# Recognition of a META domain protein by a nanobody

The target is a META domain-containing protein from an unclassified Algoriphagus, possibly one domain of a longer chain.

Target sequence: MAKNPDPKLRLTNIWKVLKVGNIENPKDYKSGEALAFEFDASAKTYFGNAGCNTIRGAIKENDGERLLLGPGMSTMMACPNMEAENEIKQALEAARSYQIQSNTLSLQDSVGNTLMTFQAID

Starting nanobody: QVQLVESGGGLVQVGGSLRLSCVVSGSISFLLIMGWYRQAPGKRREMVADILYSGSTYYAGSVKGRFTISRDNAKKTSYLQMNNVKPEDTGVYYCRLRSSSRYWGQGTQVTVSS

Modelled complex:
Amino acid sequence: MAKNPDPKLRLTNIWKVLKVGNIENPKDYKSGEALAFEFDASAKTYFGNAGCNTIRGAIKENDGERLLLGPGMSTMMACPNMEAENEIKQALEAARSYQIQSNTLSLQDSVGNTLMTFQAID
Amino acid sequence: QVQLVESGGGLVQVGGSLRLSCVVSGSISFLLIMGWYRQAPGKRREMVADILYSGSTYYAGSVKGRFTISRDNAKKTSYLQMNNVKPEDTGVYYCRLRSSSRYWGQGTQVTVSS
Repeated sequence: MAKNPDPKLRLTNIWKVLKVGNIENPKDYKSGEALAFEFDASAKTYFGNAGCNTIRGAIKENDGERLLLGPGMSTMMACPNMEAENEIKQALEAARSYQIQSNTLSLQDSVGNTLMTFQAID
Repeated sequence: QVQLVESGGGLVQVGGSLRLSCVVSGSISFLLIMGWYRQAPGKRREMVADILYSGSTYYAGSVKGRFTISRDNAKKTSYLQMNNVKPEDTGVYYCRLRSSSRYWGQGTQVTVSS
């Protein structure tokens, strides 16, 4: 069996949000379930639940380390607490690199600060 | 509460076709990866096909070119079109949903007879 030599394909998965900014284990406003994102390196898309709304966009750059995400398109619901959604939108816009260690995905800004962390739902 | 219900299983002749369906119900509106797994007697449950929210599909090597997975998001349903079936396709077929959590159906039997 051939190993998977292409590091940029490791991003293709579904990922549960562990932390964004200072918010740990954010939840969907209505269902109370964990938030999850699909990144698809081959289709160059992302789609996910930001807590109140869903967000989708393009993966503009991905070489296995560098990451650039296109502007997110979201649904337009209003919820009493939009804090997690706003932090997630900001993190996706600021992301410039990522690292995958075991089952953990981390997005970083241009100076290396961690913006979001996720756990694989594999 | 989320339920996955498979249908369309049964007896099929070698070389024939069968279409499986899986309907997702309950309080879930966010569906990411829908898939089909199967388990033959005495064997481990194995992936057959996955379809991502993006529409990208992935297949086990043993079914490529014969099986096609698809989804209808409005109906919260995935489909597995099984063509040119072989005796080794016999088994219990399980619908799988991977989203914020992992969910399994109870399975539907497919039996390929000569």

The site spans strands carrying target Ile14, Ala36, Glu38, Asp40, Phe47 and Arg56, and loops carrying Glu33, Ile121 and Asp122. Structures and outcomes are computed, not measured, with each effect inferred from how a model judges the predicted interface.

Numbering is sequential along each chain, without an antibody scheme. Substitutions are always in the nanobody, and each mutant is made from and compared with the current lead, initially the starting design.

1. S27H + L52D + S100I + R102K ranks far lower. The mutant has no reliable pose, so its contacts cannot be read. Binder Leu52 originally lies against target Glu38 and Asp40, where an aspartate could be repelled, though any of the substitutions may contribute.

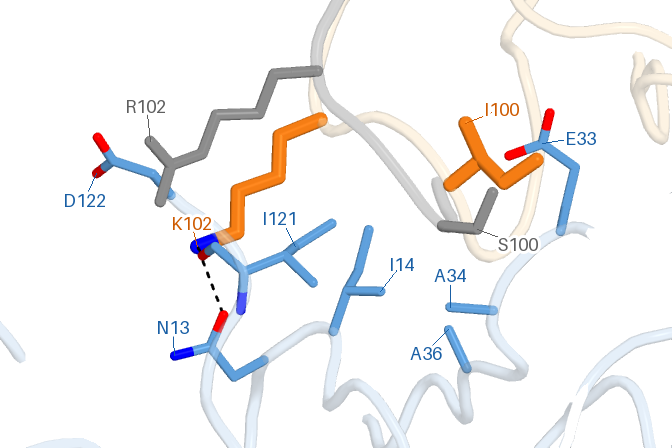
S100I and R102K near target Glu33, Ala34 and Asp122, with old side chains gray, new ones orange and target residues blue. Dashes in these pictures mark polar contacts in a single prediction; some don't hold up in repeat predictions, and the text doesn't count them.

2. S27D + L52I + Y53Q + S56R is predicted to weaken binding greatly, and the model cannot place it with confidence. In the current lead, binder Tyr53 rests on target Phe47 and hydrogen-bonds to Arg56, while binder Ser56 bonds to target Asp40. Disturbing these CDR2 contacts together may explain the loss.

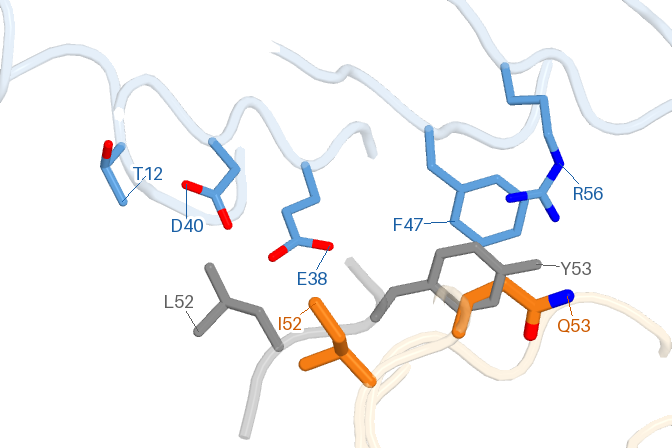
Y53Q and L52I with target Glu38, Asp40, Phe47 and Arg56.

3. F30I + S99N + S100A + R102I ranks higher and becomes the current lead. Binder Ile30 keeps the phenylalanine's contacts with target Phe47, Gly48, Asn49 and Thr54, but leaves Ala36. The hydrogen bond to target Glu33 passes from binder position 100 to Asn99, and binder Ile102 gives up the arginine's bond to the target Asp122 backbone. No substitution can be credited alone.

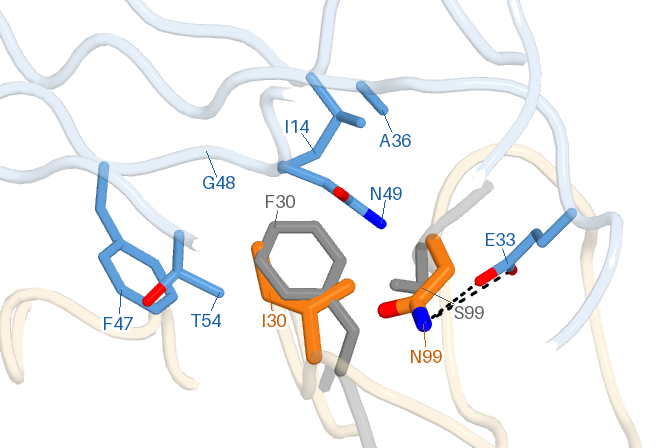
F30I and S99N with target Glu33, Ala36, Phe47 and Asn49.

4. With L31R + S56A, the modelled interaction gets much weaker and the pose becomes uncertain. Binder Leu31, which only grazes target Phe47, becomes long and charged. Alanine at binder position 56 lacks the hydroxyl that bonds to target Asp40. Either could be responsible.

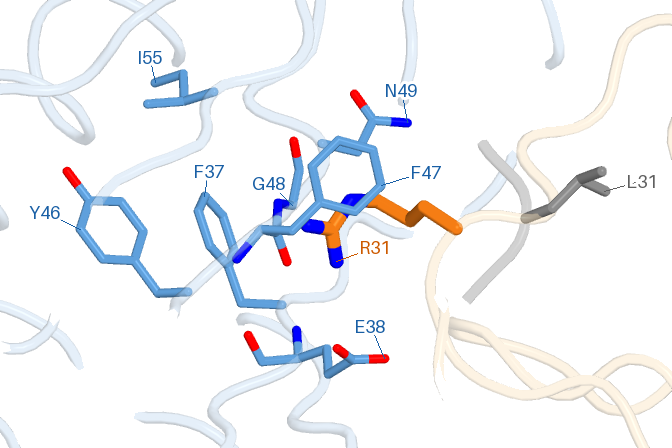
L31R, superimposed on the earlier design's pose, near target Phe47, Gly48 and Asn49.

5. Y58K + N99S is predicted to be advantageous and is carried forward. Binder position 58 loses its contact with target Met1, and position 99 loses its bond to target Glu33. Binder Ser29 now bonds to that glutamate through backbone and side chain, in place of target Asp28, which may compensate.

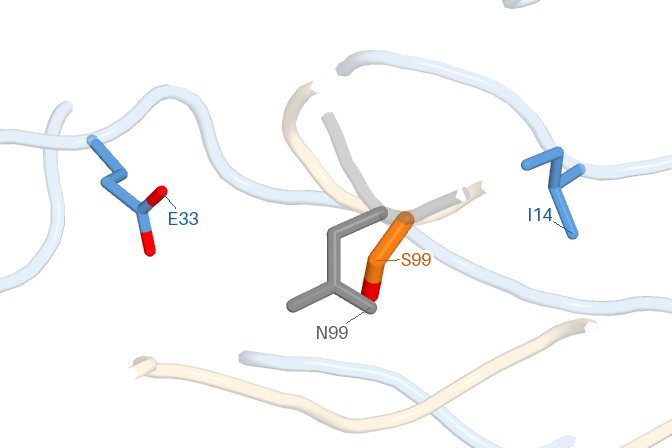
N99S with target Ile14 and Glu33.

6. S56T + S99N + S101G ranks lower. Binder Thr56 preserves the bond to target Asp40. Binder Asn99 and the Gly101 backbone bond to target Glu33, while binder Ser29 returns to target Asp28. This exchange of partners does not clearly explain the decline.

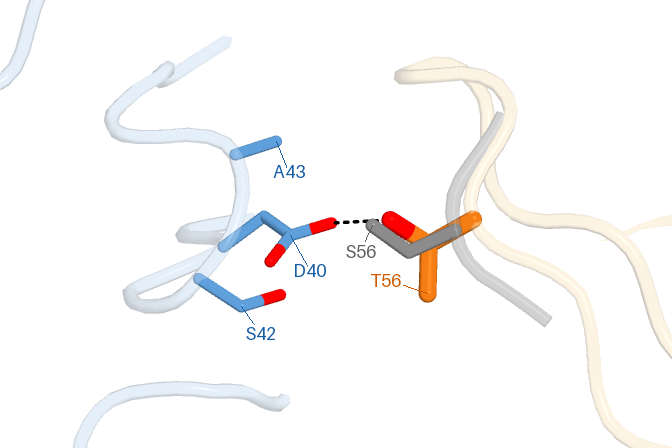
S56T with target Asp40, Ser42 and Ala43.

7. L31N + S99N + S101G is expected to hurt. Binder position 31 loses its faint contact with target Phe47. Binder Asn99 and Gly101 again meet target Glu33 as binder Ser29 leaves it. Mutants 6 and 7 share S99N + S101G, which casts suspicion on that pair without separating its members.

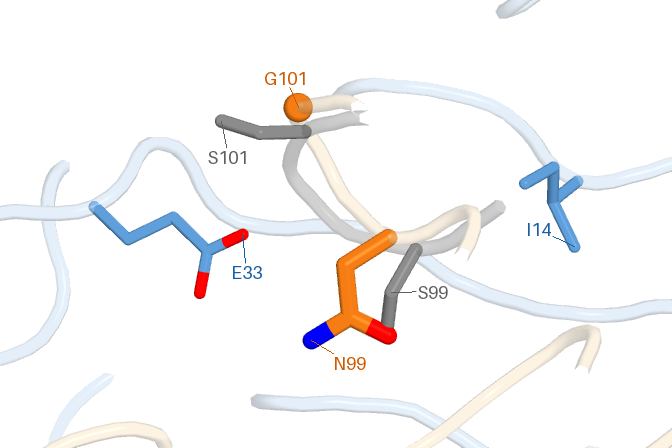
S99N and S101G with target Ile14 and Glu33.

8. L52V + Y53D is predicted to be severely damaging. The shorter binder Val52 leaves target Asp40 and scarcely reaches Glu38. Binder Asp53 forms a salt bridge with target Arg56 and still meets Phe47, but the backbone bond to Glu38 disappears. A charge pair apparently cannot replace the fit of leucine and tyrosine.

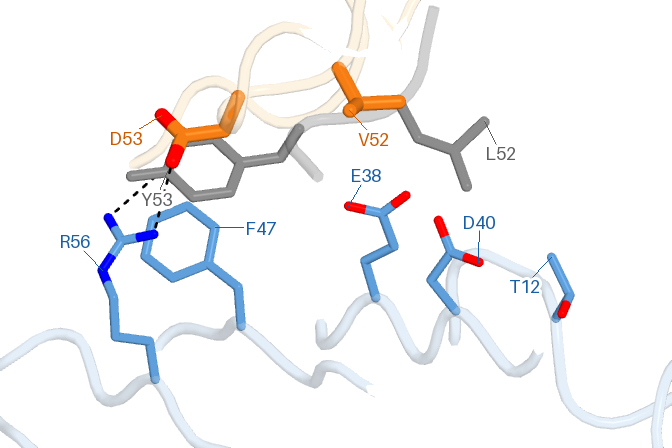
Y53D and L52V with target Glu38, Asp40, Phe47 and Arg56.

9. I33A + S56T + S99N is predicted to strengthen binding and becomes the current lead. Binder Ala33 still meets target Ile14, Thr56 keeps the bond to target Asp40, and Asn99 makes only glancing contacts. Binder Arg98 gains packing against target Ile121, and binder Ala100 against target Lys16. The smaller alanine may let CDR3 settle closer. Since mutant 6 shares the other substitutions, the contrast points to I33A, the retention of binder Ser101, or both.

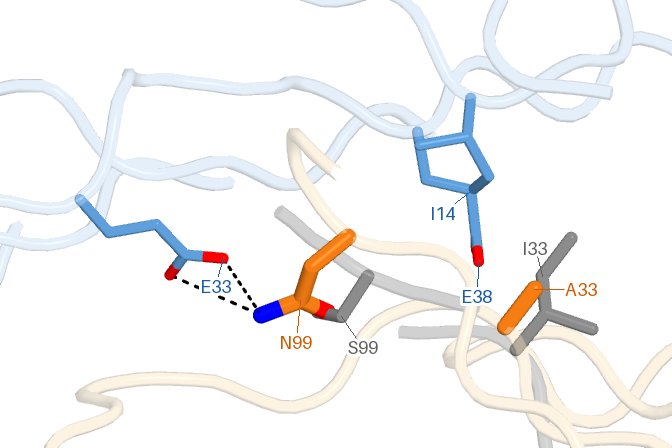
S99N and I33A with target Ile14, Glu33 and Glu38.

10. S27N + L52I + S54V ranks much lower. Binder Asn27 gains contact with target Ser31, and Ile52 keeps the leucine's partners. Binder Val54, however, loses the serine's backbone bond to target Glu38 and its hydroxyl bond to Asp40. A branched, nonpolar side chain probably suits this acidic patch poorly.

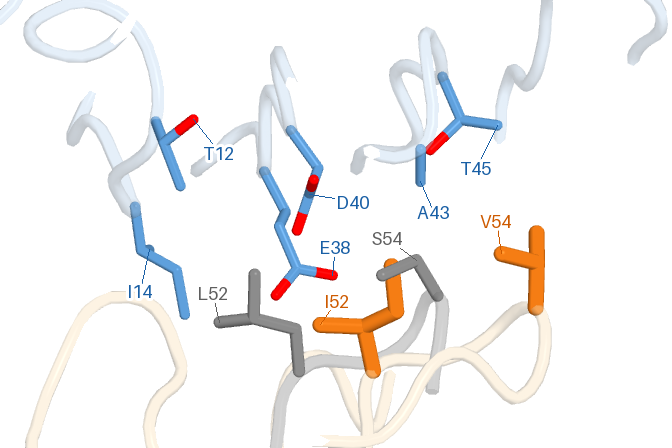
L52I and S54V with target Glu38, Asp40 and Thr45.

11. For S27A + L32M + R96Y + Y103R, the modelled interaction gets weaker. Binder Met32 keeps the leucine's contacts with target Ile14, Ala36, Phe37 and Phe47, adding Glu38. Binder Arg103 turns a hydrogen bond with target Glu33 into a salt bridge, while binder positions 27 and 96 lose marginal contacts. These changes offer no clear explanation.

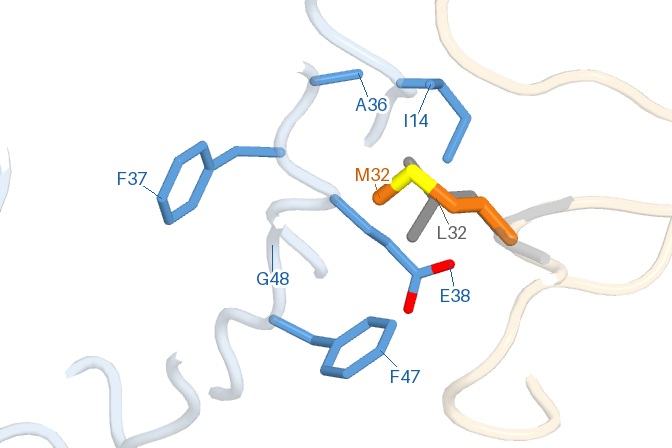
L32M with target Ile14, Ala36, Phe37, Glu38 and Phe47.

12. L52I + S54G + R98Y is expected to hurt considerably. Binder Ile52 keeps its contacts and Gly54 keeps the backbone bond to target Glu38, but the latter cannot reach Asp40. Binder Tyr98 still lies against target Ile14 and Ile121, yet loses the arginine's bonds to target Asn13 and the Ile121 backbone, and its contact with Asp122. Polar anchoring thus erodes in both CDR2 and CDR3.

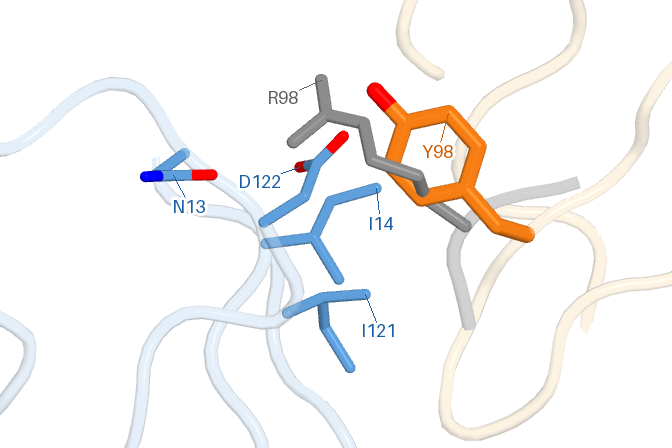
R98Y with target Asn13, Ile14, Ile121 and Asp122.

13. I30H + S54H + T56H + R98K ranks far lower. Binder His54 and His56 both bond to target Asp40, and binder Lys98 keeps the arginine's hydrogen bonds while forming a salt bridge with target Asp122. Binder His30 exchanges target Gly48 for Thr54. The bulkier rings may fit poorly, and binder position 54 no longer bonds to target Glu38 through its backbone, but the contacts explain little of so large a drop.

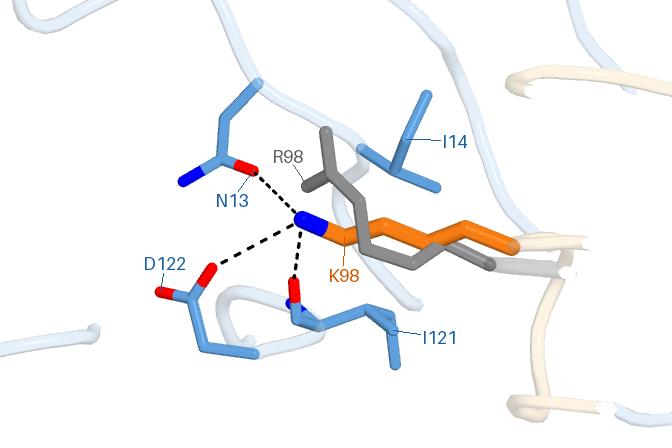
R98K with target Asn13, Ile14, Ile121 and Asp122.

14. S27Y + Y53V + S54D + R96N is predicted to weaken binding sharply. Binder Asp54 brings a negative charge beside target Glu38 and Asp40, a likely repulsion, and binder Val53 loses target Arg56. Binder Asn96 has no stable partner, and Arg98 loses its hydrogen bonds. New contacts between binder Tyr27 and target Lys30 and Ser31 do not make up the difference.

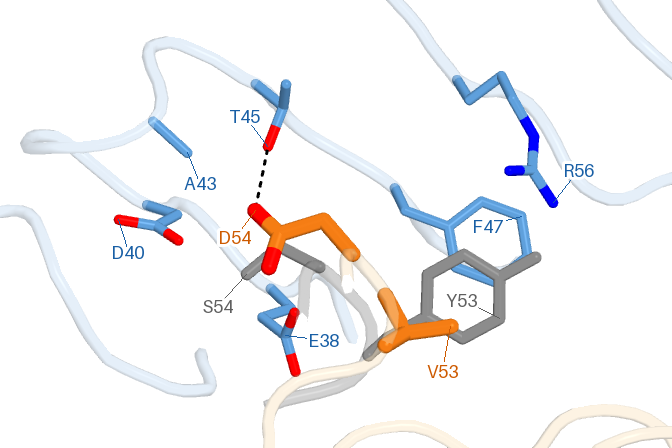
S54D and Y53V with target Glu38, Asp40, Phe47 and Arg56.

15. I28R + A100W is predicted to be tolerated, ranking about level, and the current lead stays. Binder Arg28 only brushes target Glu33, which the isoleucine lay against. Binder Trp100 keeps target Glu33 and Ala34 but loses Lys16. This edge seems to accept bulk without rewarding it.

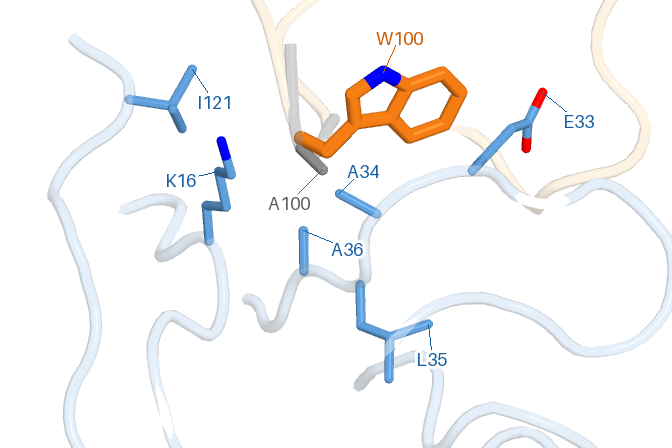
A100W with target Lys16, Glu33 and Ala34.

16. Y53F + T56F + S101V + Y103W ranks lower. Each substitution removes a hydroxyl. Binder Phe53 keeps its ring against target Phe47 and Arg56 but loses the bond to the latter. Binder positions 56 and 103 lose bonds to target Asp40 and Glu33 respectively, and Val101 loses slight contacts. The missing bonds plausibly account for the decline.

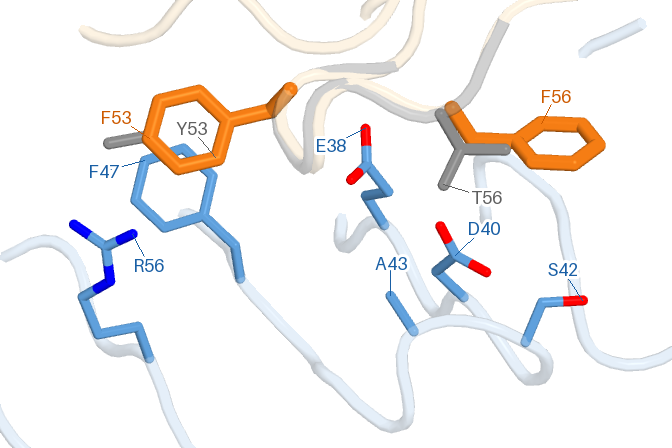
Y53F and T56F with target Asp40, Phe47 and Arg56.

17. S29G + N99S + I102L leaves the modelled interaction essentially unchanged and is not carried forward. Binder Gly29 trades a bond to target Asp28 for a backbone bond to Glu33. Binder Ser99 stays marginal, and Leu102 sits more loosely against target Ile121. These positions appear permissive, although opposing effects could cancel.

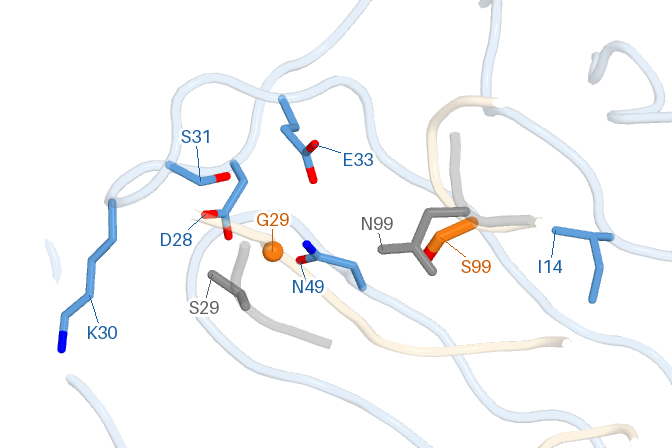
S29G and N99S with target Ile14, Asp28 and Glu33.

The best design overall is mutant 9, which carries F30I + I33A + S56T + Y58K + S99N + S100A + R102I. It ranks far above the start and has a confidently predicted interface.

Final nanobody: QVQLVESGGGLVQVGGSLRLSCVVSGSISILLAMGWYRQAPGKRREMVADILYSGTTKYAGSVKGRFTISRDNAKKTSYLQMNNVKPEDTGVYYCRLRNASIYWGQGTQVTVSS

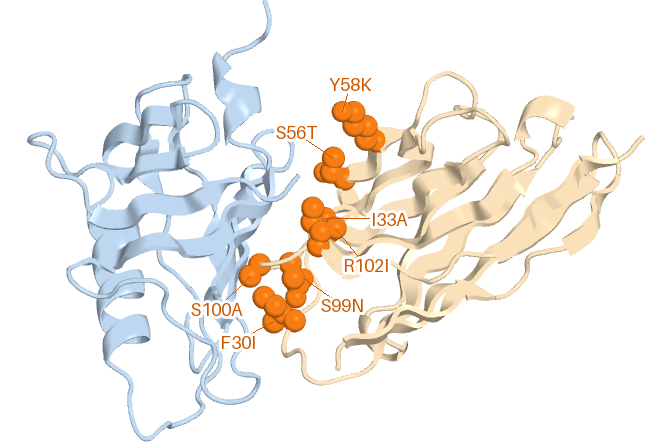
The final complex, with the target pale blue, the nanobody pale orange and side chains that differ from the start as orange spheres.

Because every mutant combines substitutions, preferences at single positions remain inferences. The predictions most consistently favor preserving CDR2 against target Glu38, Asp40, Phe47 and Arg56. This means leucine at binder position 52, tyrosine at 53 for both ring and hydroxyl, serine at 54, and a small hydroxyl-bearing residue at 56. Every mutant altering binder position 52, 53 or 54 ranks lower, even where the replacement is conservative.

The predictions also favor aliphatic binder Ile30 and Leu32 over the surface around target Phe47, a small binder Ala33 beside target Ile14, and binder Arg98 reaching target Asn13, Ile121 and Asp122. Binder positions 28, 29, 99, 100 and 102 appear to allow more variety. They disfavor acidic or bulky replacements facing target Glu38 and Asp40, removal of the CDR2 hydroxyls, and trading an established fit for a new salt bridge.